The binder covered a surface of the ribonuclease P protein component from Candidatus Yanofskybacteria that spanned helices, strands and loops. Lysines and arginines were plentiful there, interspersed with exposed phenylalanines and a few acidic side chains.

Target sequence: MALSKQYRLKKDREFKSVFKNGKAFEANFLFIRIKPNGLKVSRFGIAAPSKIFKKAAARNAVKRTVTEALMADMDRIMPGYDVVVGFRKPPVEGSLIKNELLGILKKTKLI

The starting minibinder, 88 residues long, met this surface mainly with its second and third helices and served as the first working design.

Starting sequence: HKPMSEEEYLDWLENSGLAPYEVLAYADDLVAMSGAGENPEINRLLDEMAAMQEAVGDGPMSKSQQRVFNRKAARVLAILDEAEAARQ

Modelled complex:
């Protein structure tokens, strides 16, 4: 399931701005960058490097897992931020992604 | 709209505060978004960056390692920027 269009970082400029101007937070295999956006919604981009996830199916699976976790809790996520969710390394198993994502969202007070 | 040079990107990256894994994620995603994933030079540079990141694991890169890493990233970004400017 893809994120609804209103919750997506759609342009390379918006994606670049989060990396250039956002505040960084790191966990075990995820990191996020967060920047206020002045909008009524938060928007998300997912950075799953192809050089870390060499099989396209694996890369798509981790992006889908992040998307599903975000959509499941979207009503509880603080609006008004542009957020990049990135992988710094592959997770030991895909089942760990949801809990780490929720943990970092809580740590950053987005939830 | 004016493309940045490799040296300008290197200066930006050196002052960005981005960790190497962030730089890799940033460059890789921009390559995917632009459709430049089949460019042999870009693929080689991204492979080299990923290998450098894997070699240090969770540890920090030395200052000289990080500069080599960032120059590879700057080359990728400059190639993407030139290609985008040529299309406009």
């Amino acid at each position: 399931m893809a994120l609804s269009k209103q919750y997506r970082l759609k342009k390379d400029r918006e994606f670049k701005s989060v990396f250039k101007n956002g505040k960084a937070f790191e966990a075990n295999f995820l990191f996020i960058r967060i920047k206020p956006n002045g909008l009524k919604v938060s928007r998300f981009g997912i950075a799953a490097p192809s050089k870390i996830f060499k099989k396209a199916a694996a890369r798509n699976a981790v992006k889908r897992t992040v998307t599903e976790a975000l959509m499941a809790d979207m009503d509880r996520i603080m609006p008004g931020y542009d957020v990049v969710v990135g992988f710094r390394k592959p997770p030991v198993e895909g089942s760990l992604i949801k809990n780490e994502l929720l943990g970092i969202l809580k740590k950053t007070k987005l939830i | 709209h004016k493309p940045m040079s490799e040296e300008e990107y290197l200066d930006w990256l050196e002052n960005s505060g981005l960790a190497p894994y962030e730089v890799l994620a940033y460059a890789d995603d921009l390559v995917a978004m632009s459709g430049a994933g089949e460019n042999p030079e870009i693929n080689r540079l991204l492979d080299e960056m990923a290998a450098m990141q894997e070699a240090v694991g969770d540890g920090p890169m030395s200052k000289s390692q990080q500069r080599v890493f960032n120059r590879k990233a700057a080359r990728v970004l400059a190639i993407l920027d030139e290609a985008e400017a040529a299309r406009q």

All structures and outcomes here were computed predictions, and none came from a laboratory measurement.

## Candidate 1: D28H/D47E

The D28H/D47E candidate was expected to bind far more weakly than the working design. Binder D28 had lain against target P49 and S50, hydrogen-bonding to the serine's side chain and backbone, while binder D47 had formed a salt bridge with target K51. The candidate could not be placed reliably on the target. A bulkier histidine may have disrupted the hydrogen bonds, but the paired edits left the cause open.

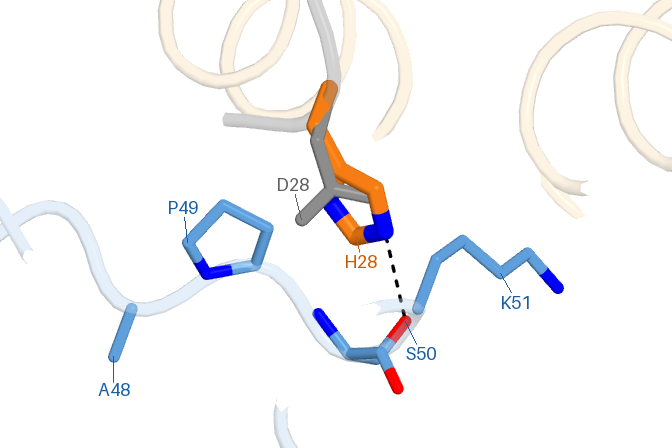
D28H is shown near target P49, S50 and K51, with the old side chain gray, the new one orange and target residues blue. Dashes in these pictures mark polar contacts in a single prediction; the text counts only contacts that most of the models share.

## Candidate 2: L18F/Y26D

Against the working design, L18F/Y26D lost heavily on predicted affinity. L18, in a binder loop, had rested on target F19 and R33, and Y26, in the second helix, had covered target F15, K16 and F19. No dependable binding arrangement emerged. Aspartate is a poor substitute for a ring against phenylalanines, although the enlarged residue 18 could also have interfered.

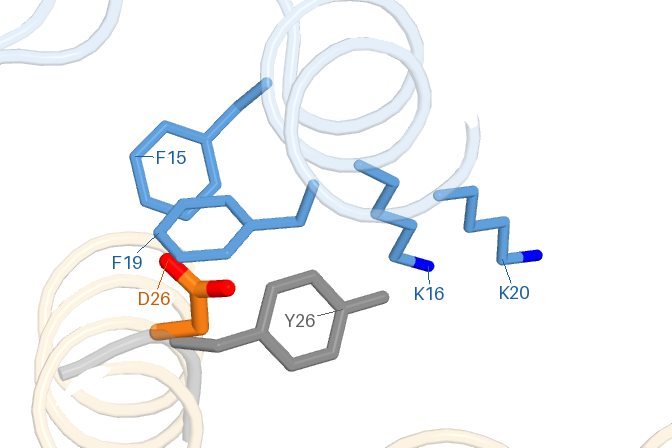
Y26D, overlaid on the earlier design's pose, is shown with target F15, K16, F19 and K20.

## Candidate 3: D47E

Evaluated alone, D47E hurt predicted binding. The longer acid on the binder's third helix kept the packing and salt bridge with target K51 and even added a bridge to target K54, so the contacts did not explain the loss. The setback was smaller than in candidate 1, suggesting that D28H had done further harm there.

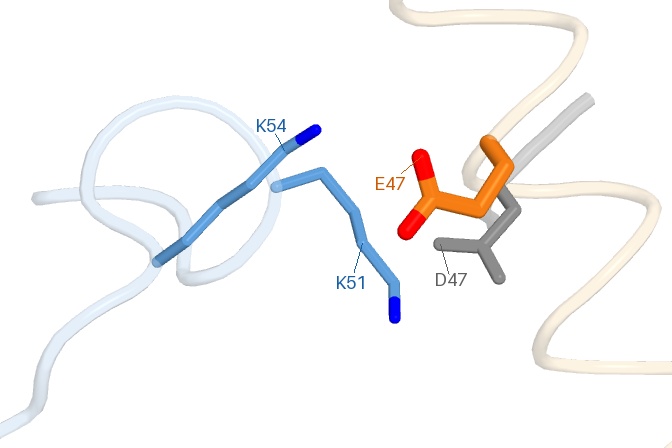
D47E is shown with target K51 and K54.

## Candidate 4: L18F/E22Q

The next candidate, L18F/E22Q, greatly worsened computed binding. Binder E22, in the second helix, had leaned on target F31 and paired with target R33, which binder L18 also touched. Glutamine kept the length but gave up the charge, and the complex no longer had a well-defined geometry. Either the missing salt bridge or crowding by phenylalanine could have been responsible.

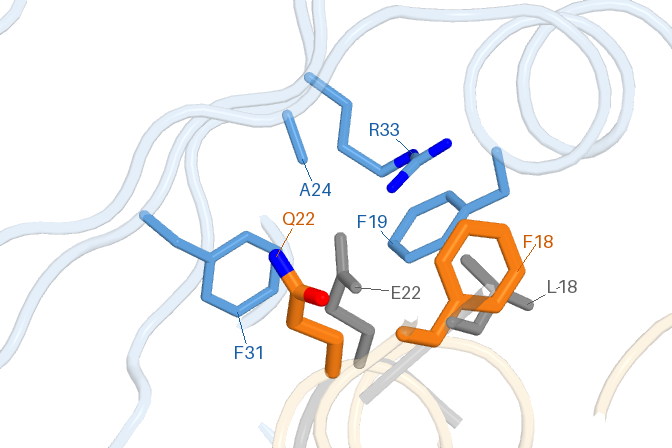
E22Q and L18F are shown with target F19, A24, F31 and R33.

## Candidate 5: D28A

With D28A, the binder ended up binding worse in the prediction. Alanine only grazed target P49 and made neither of the aspartate's hydrogen bonds to target S50. A short carboxylate is well suited to accepting bonds from a serine hydroxyl and its backbone amide, and it probably anchored the second helix to this target loop.

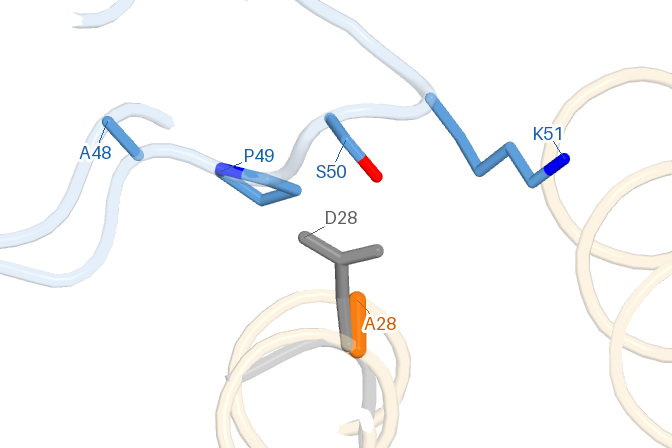
D28A is shown with target A48, P49, S50 and K51.

## Candidate 6: A25Q

The A25Q candidate was predicted to bind much more weakly than the working design. A25, in the binder's second helix, had set its methyl group against target F31, and with glutamine no trustworthy placement was found. The likely reason was space: where a helix lies close to a ring, a long polar side chain has nowhere to go.

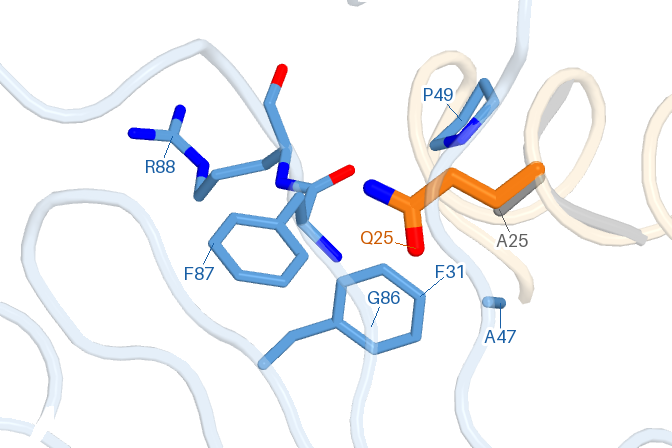
A25Q, overlaid on the earlier design's pose, is shown with target F31, A47, P49 and R88.

## Candidate 7: A32E/G59K

A32E/G59K beat the working design on predicted affinity and took its place. Neither original residue had touched the target steadily. E32, on the binder's second helix, now formed a salt bridge with target R59, while K59, in a binder loop, still made no lasting contact. The new charge pair was the plausible source of the gain, though neither edit was tested alone.

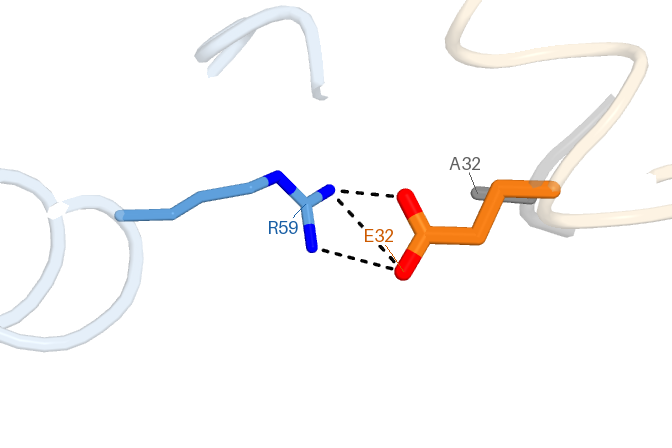
A32E is shown with target R59.

## Candidate 8: Y26F

When Y26F was evaluated, it reduced computed binding. The binder's phenylalanine covered target F15, K16 and F19 just as tyrosine had. Elsewhere, binder L30 gained contact with target D12, and binder D81 paired with target K16. These contacts offered no reason for the decline, but the tyrosine hydroxyl appeared to matter.

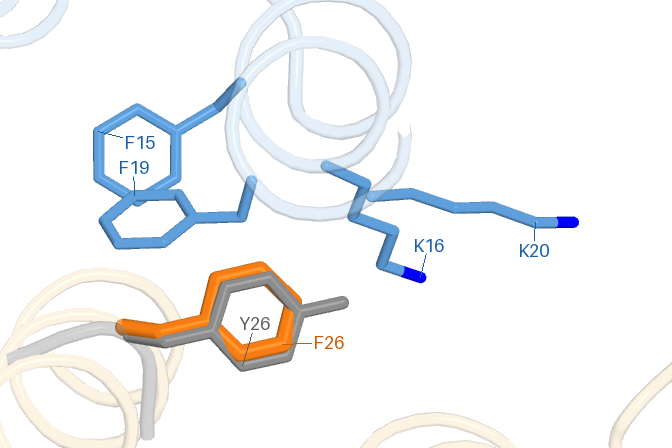
Y26F is shown with target F15, K16, F19 and K20.

## Candidate 9: E32S/D58Q

The pair E32S/D58Q worsened predicted binding. Binder S32 only brushed target R59, where glutamate had made a salt bridge. In the loop after the binder's third helix, D58 had bridged to target R88 and K89, whereas glutamine held no steady contact. Both edits removed an acid facing basic residues, so either could have carried the cost.

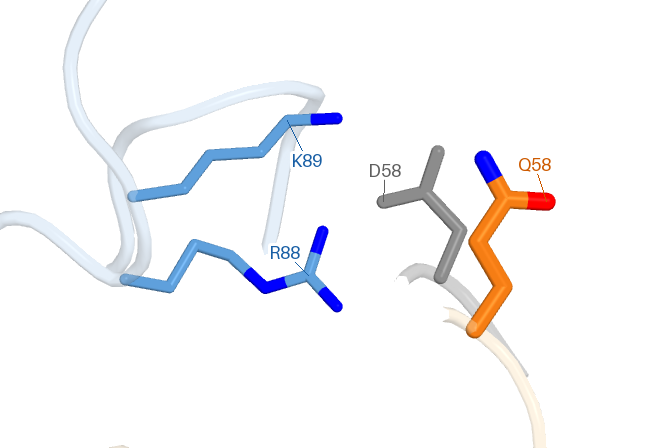
D58Q is shown with target R88 and K89.

## Candidate 10: D58Q/E84Q

As for D58Q/E84Q, the binder was modelled as binding less well. Binder Q58 lost both salt bridges and scarcely reached target K89. Residue 84, in the binder's fourth helix, only skimmed target K16 before and after. Because D58Q was shared with the previous candidate, its lost charge was the likelier cause, although it was never isolated.

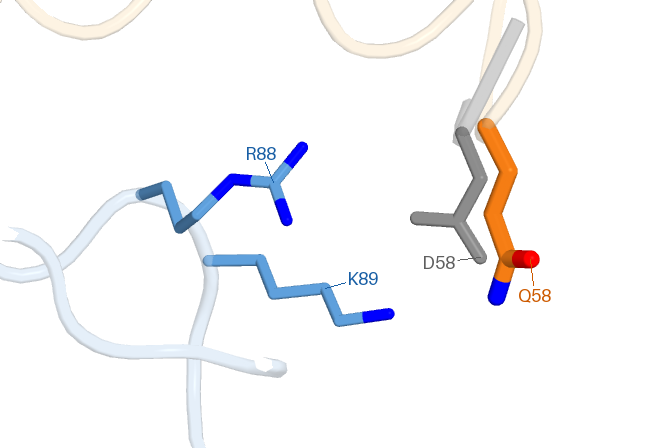
D58Q is shown beside target R88 and K89.

## Candidate 11: E22Y/A50R

Far weaker binding was predicted for E22Y/A50R than for the working design, and its position on the target was uncertain. Tyrosine could not reproduce the salt bridge from binder E22 to target R33, and it added bulk beside target F31. Binder A50, on the third helix, had lightly touched target K51, so arginine there risked repulsion as well.

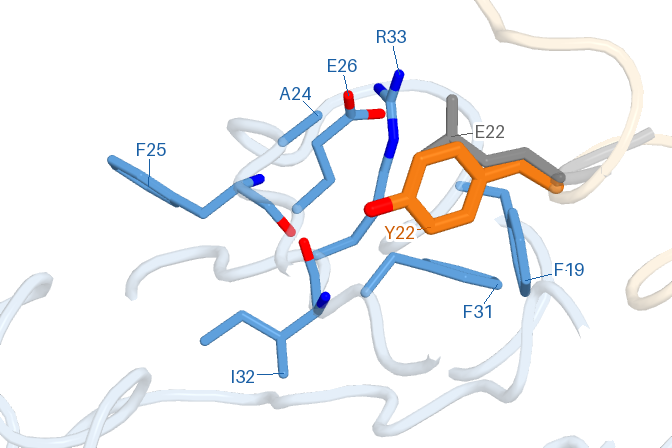
E22Y, overlaid on the earlier design's pose, is shown with target F19, E26, F31 and R33.

## Candidate 12: Y21F/N43I

Against the working design, Y21F/N43I fell far behind on computed affinity. Binder F21, in the second helix, still lay against target E26, F31 and R88 but lacked the tyrosine's hydrogen bond to that glutamate. On the third helix, binder I43 gave up the asparagine's hydrogen bond to target K51. Binder L24 also left target I52, binder D47 stopped packing against target K51, and binder Q53 lost its bond to the target R88 backbone. Removing the polar anchors seemed to loosen the wider interface.

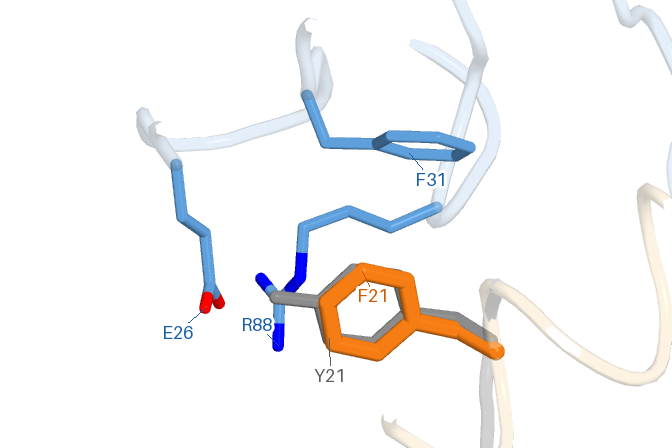
Y21F is shown with target E26, F31 and R88.

## Candidate 13: Y9Q/S34A

On evaluation, Y9Q/S34A helped predicted binding, and it became the working design. Neither position, in the binder's first and second helices respectively, contacted the target steadily before or after. Binder L30 gained target F15 and binder E84 paired with target K16, while binder D58 lost its bridge to target R88. The effect was presumably indirect, perhaps because alanine favors a helix more than serine does.

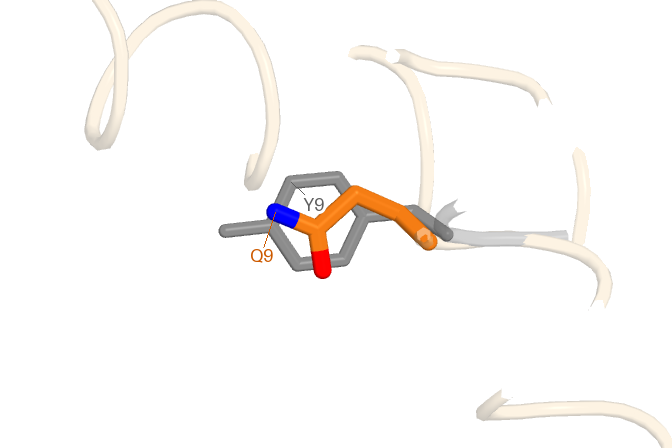
Y9Q is shown with no target residue close enough to be drawn.

## Candidate 14: M33Y/A50Q

The edits M33Y/A50Q left computed binding about the same and were not kept. On the binder's second helix, M33 had touched target D12 and F15, whereas tyrosine touched target K11 and D12. Binder Q50 settled against target K51, but binder Q53 lost its hydrogen bond to the target R88 backbone. Gains and losses may have cancelled.

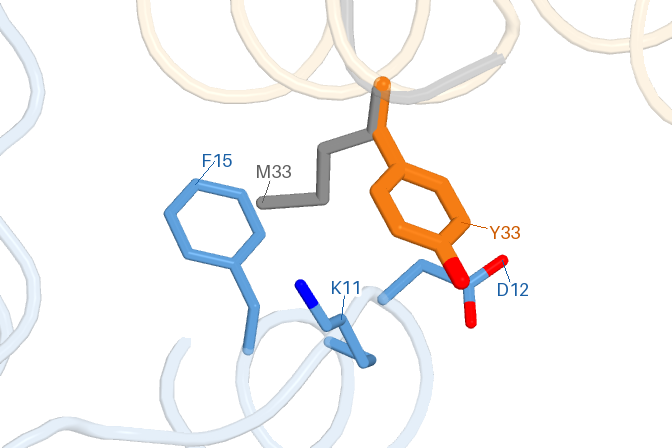
M33Y is shown with target K11, D12 and F15.

## Candidate 15: Y26E/Q53L

With Y26E/Q53L, predicted binding ended up far worse. The binder's new glutamate touched only target F19, abandoning target F15 and K16, and leucine on the third helix could not keep the glutamine's bond to the target R88 backbone. Binder L30 also lost target F15, and binder D28 lost a hydrogen bond to the target K51 backbone. As in candidate 2, an acid seemed ill suited to the aromatic patch, though again it came with a second edit.

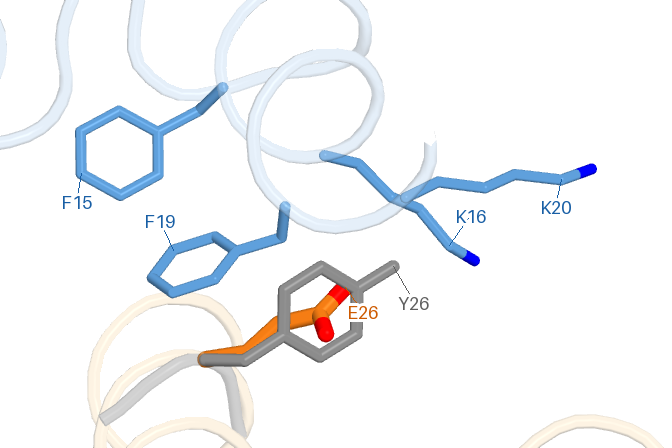
Y26E is shown with target F15, K16, F19 and K20.

## Candidate 16: D29G

The D29G candidate was expected to bind more strongly than the working design, and it was carried forward. Binder D29, in the second helix, had pressed against target F15 without a salt bridge, while glycine hardly touched the ring. Binder L18, L30 and A50 gained contacts with target R33, D12 and K51 respectively, although binder D28 lost some contact with target S50 and K51. The benefit probably came from taking an unpaired charge off a nonpolar surface.

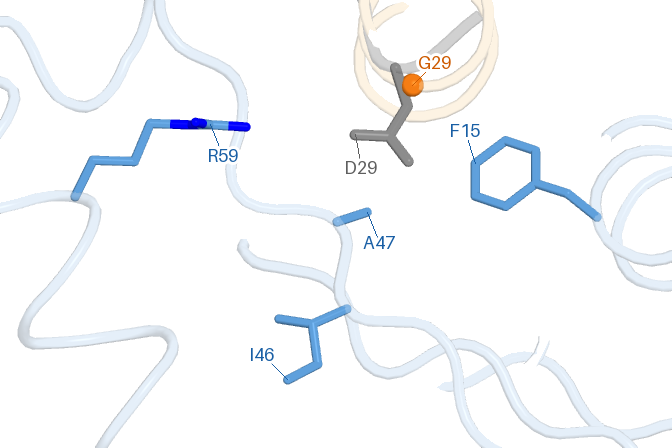
D29G is shown with target F15, I46, A47 and R59.

## Candidate 17: Y21D/G29F

Y21D/G29F lost to the working design by a wide margin in predicted affinity. Binder D21 made a salt bridge with target R88 but gave up target F31 and the hydrogen bond to target E26. Both it and binder E22 now lay near that like-charged glutamate. Binder F29 packed against target F15, while binder M33, A50 and Q53 lost contacts. Repulsion and the missing tyrosine ring were plausible causes, though G29F could have contributed.

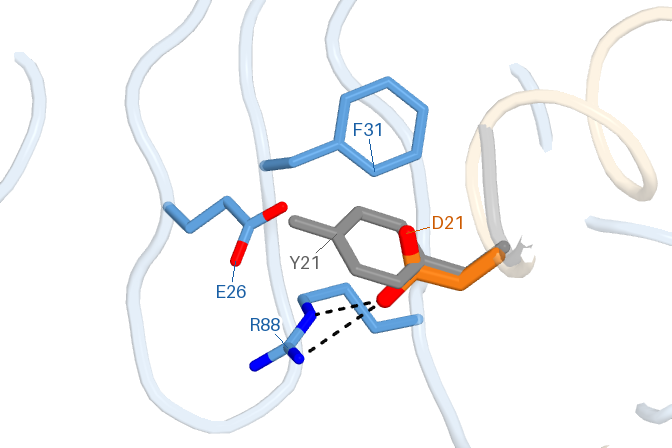
Y21D is shown with target E26, F31 and R88.

## Candidate 18: G29H

G29H neither helped nor hurt modelled binding appreciably, so glycine stayed. The binder's histidine packed against target F15 as binder M33 lost contact with that ring, and binder D28 regained its packing on target S50. Since a much larger residue matched glycine, the earlier gain probably reflected removal of the aspartate more than a need for space.

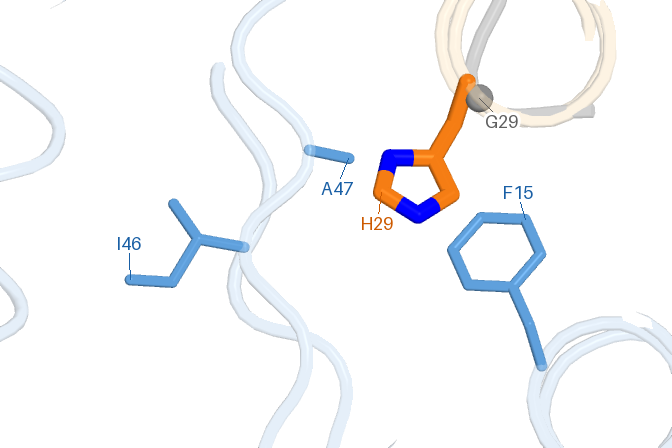
G29H is shown with target F15, I46 and A47.

## The final design

The best design overall was candidate 16, carrying Y9Q/D29G/A32E/S34A/G59K. It was predicted to bind far better than the starting design, with a confidently modelled interface.

Final sequence: HKPMSEEEQLDWLENSGLAPYEVLAYADGLVEMAGAGENPEINRLLDEMAAMQEAVGDKPMSKSQQRVFNRKAARVLAILDEAEAARQ

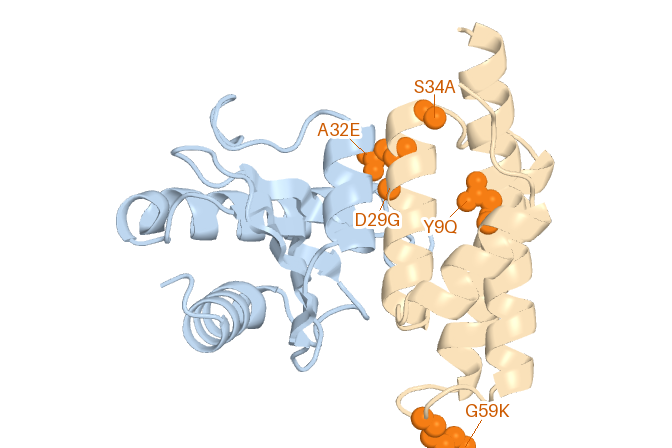
The final complex is shown with the target pale blue, the binder pale orange and side chains that differ from the start as orange spheres.

## What the target wanted

The predictions favored a second helix that matched the target's exposed rings closely. Binder position 26 called for tyrosine over target F15, K16 and F19, and position 25 for a small residue against target F31. Position 29 did better with glycine or histidine than with aspartate beside target F15. Tyrosine also appeared to suit position 21, where it both packed on target F31 and hydrogen-bonded to target E26.

Around this core, the predictions favored well-placed acids. Binder D28 bonded to target S50, and binder D47 served better than glutamate at target K51. Evidence from paired edits supported binder E22 at target R33, binder E32 at target R59 and K63, and binder D58 at target K89, along with the hydrogen bonds of binder N43 and Q53.

The changes to avoid were a long side chain at binder position 25, acids against the phenylalanines or next to target E26, and the removal of established polar anchors. Even on this basic surface, an extra salt bridge did not guarantee better predicted binding.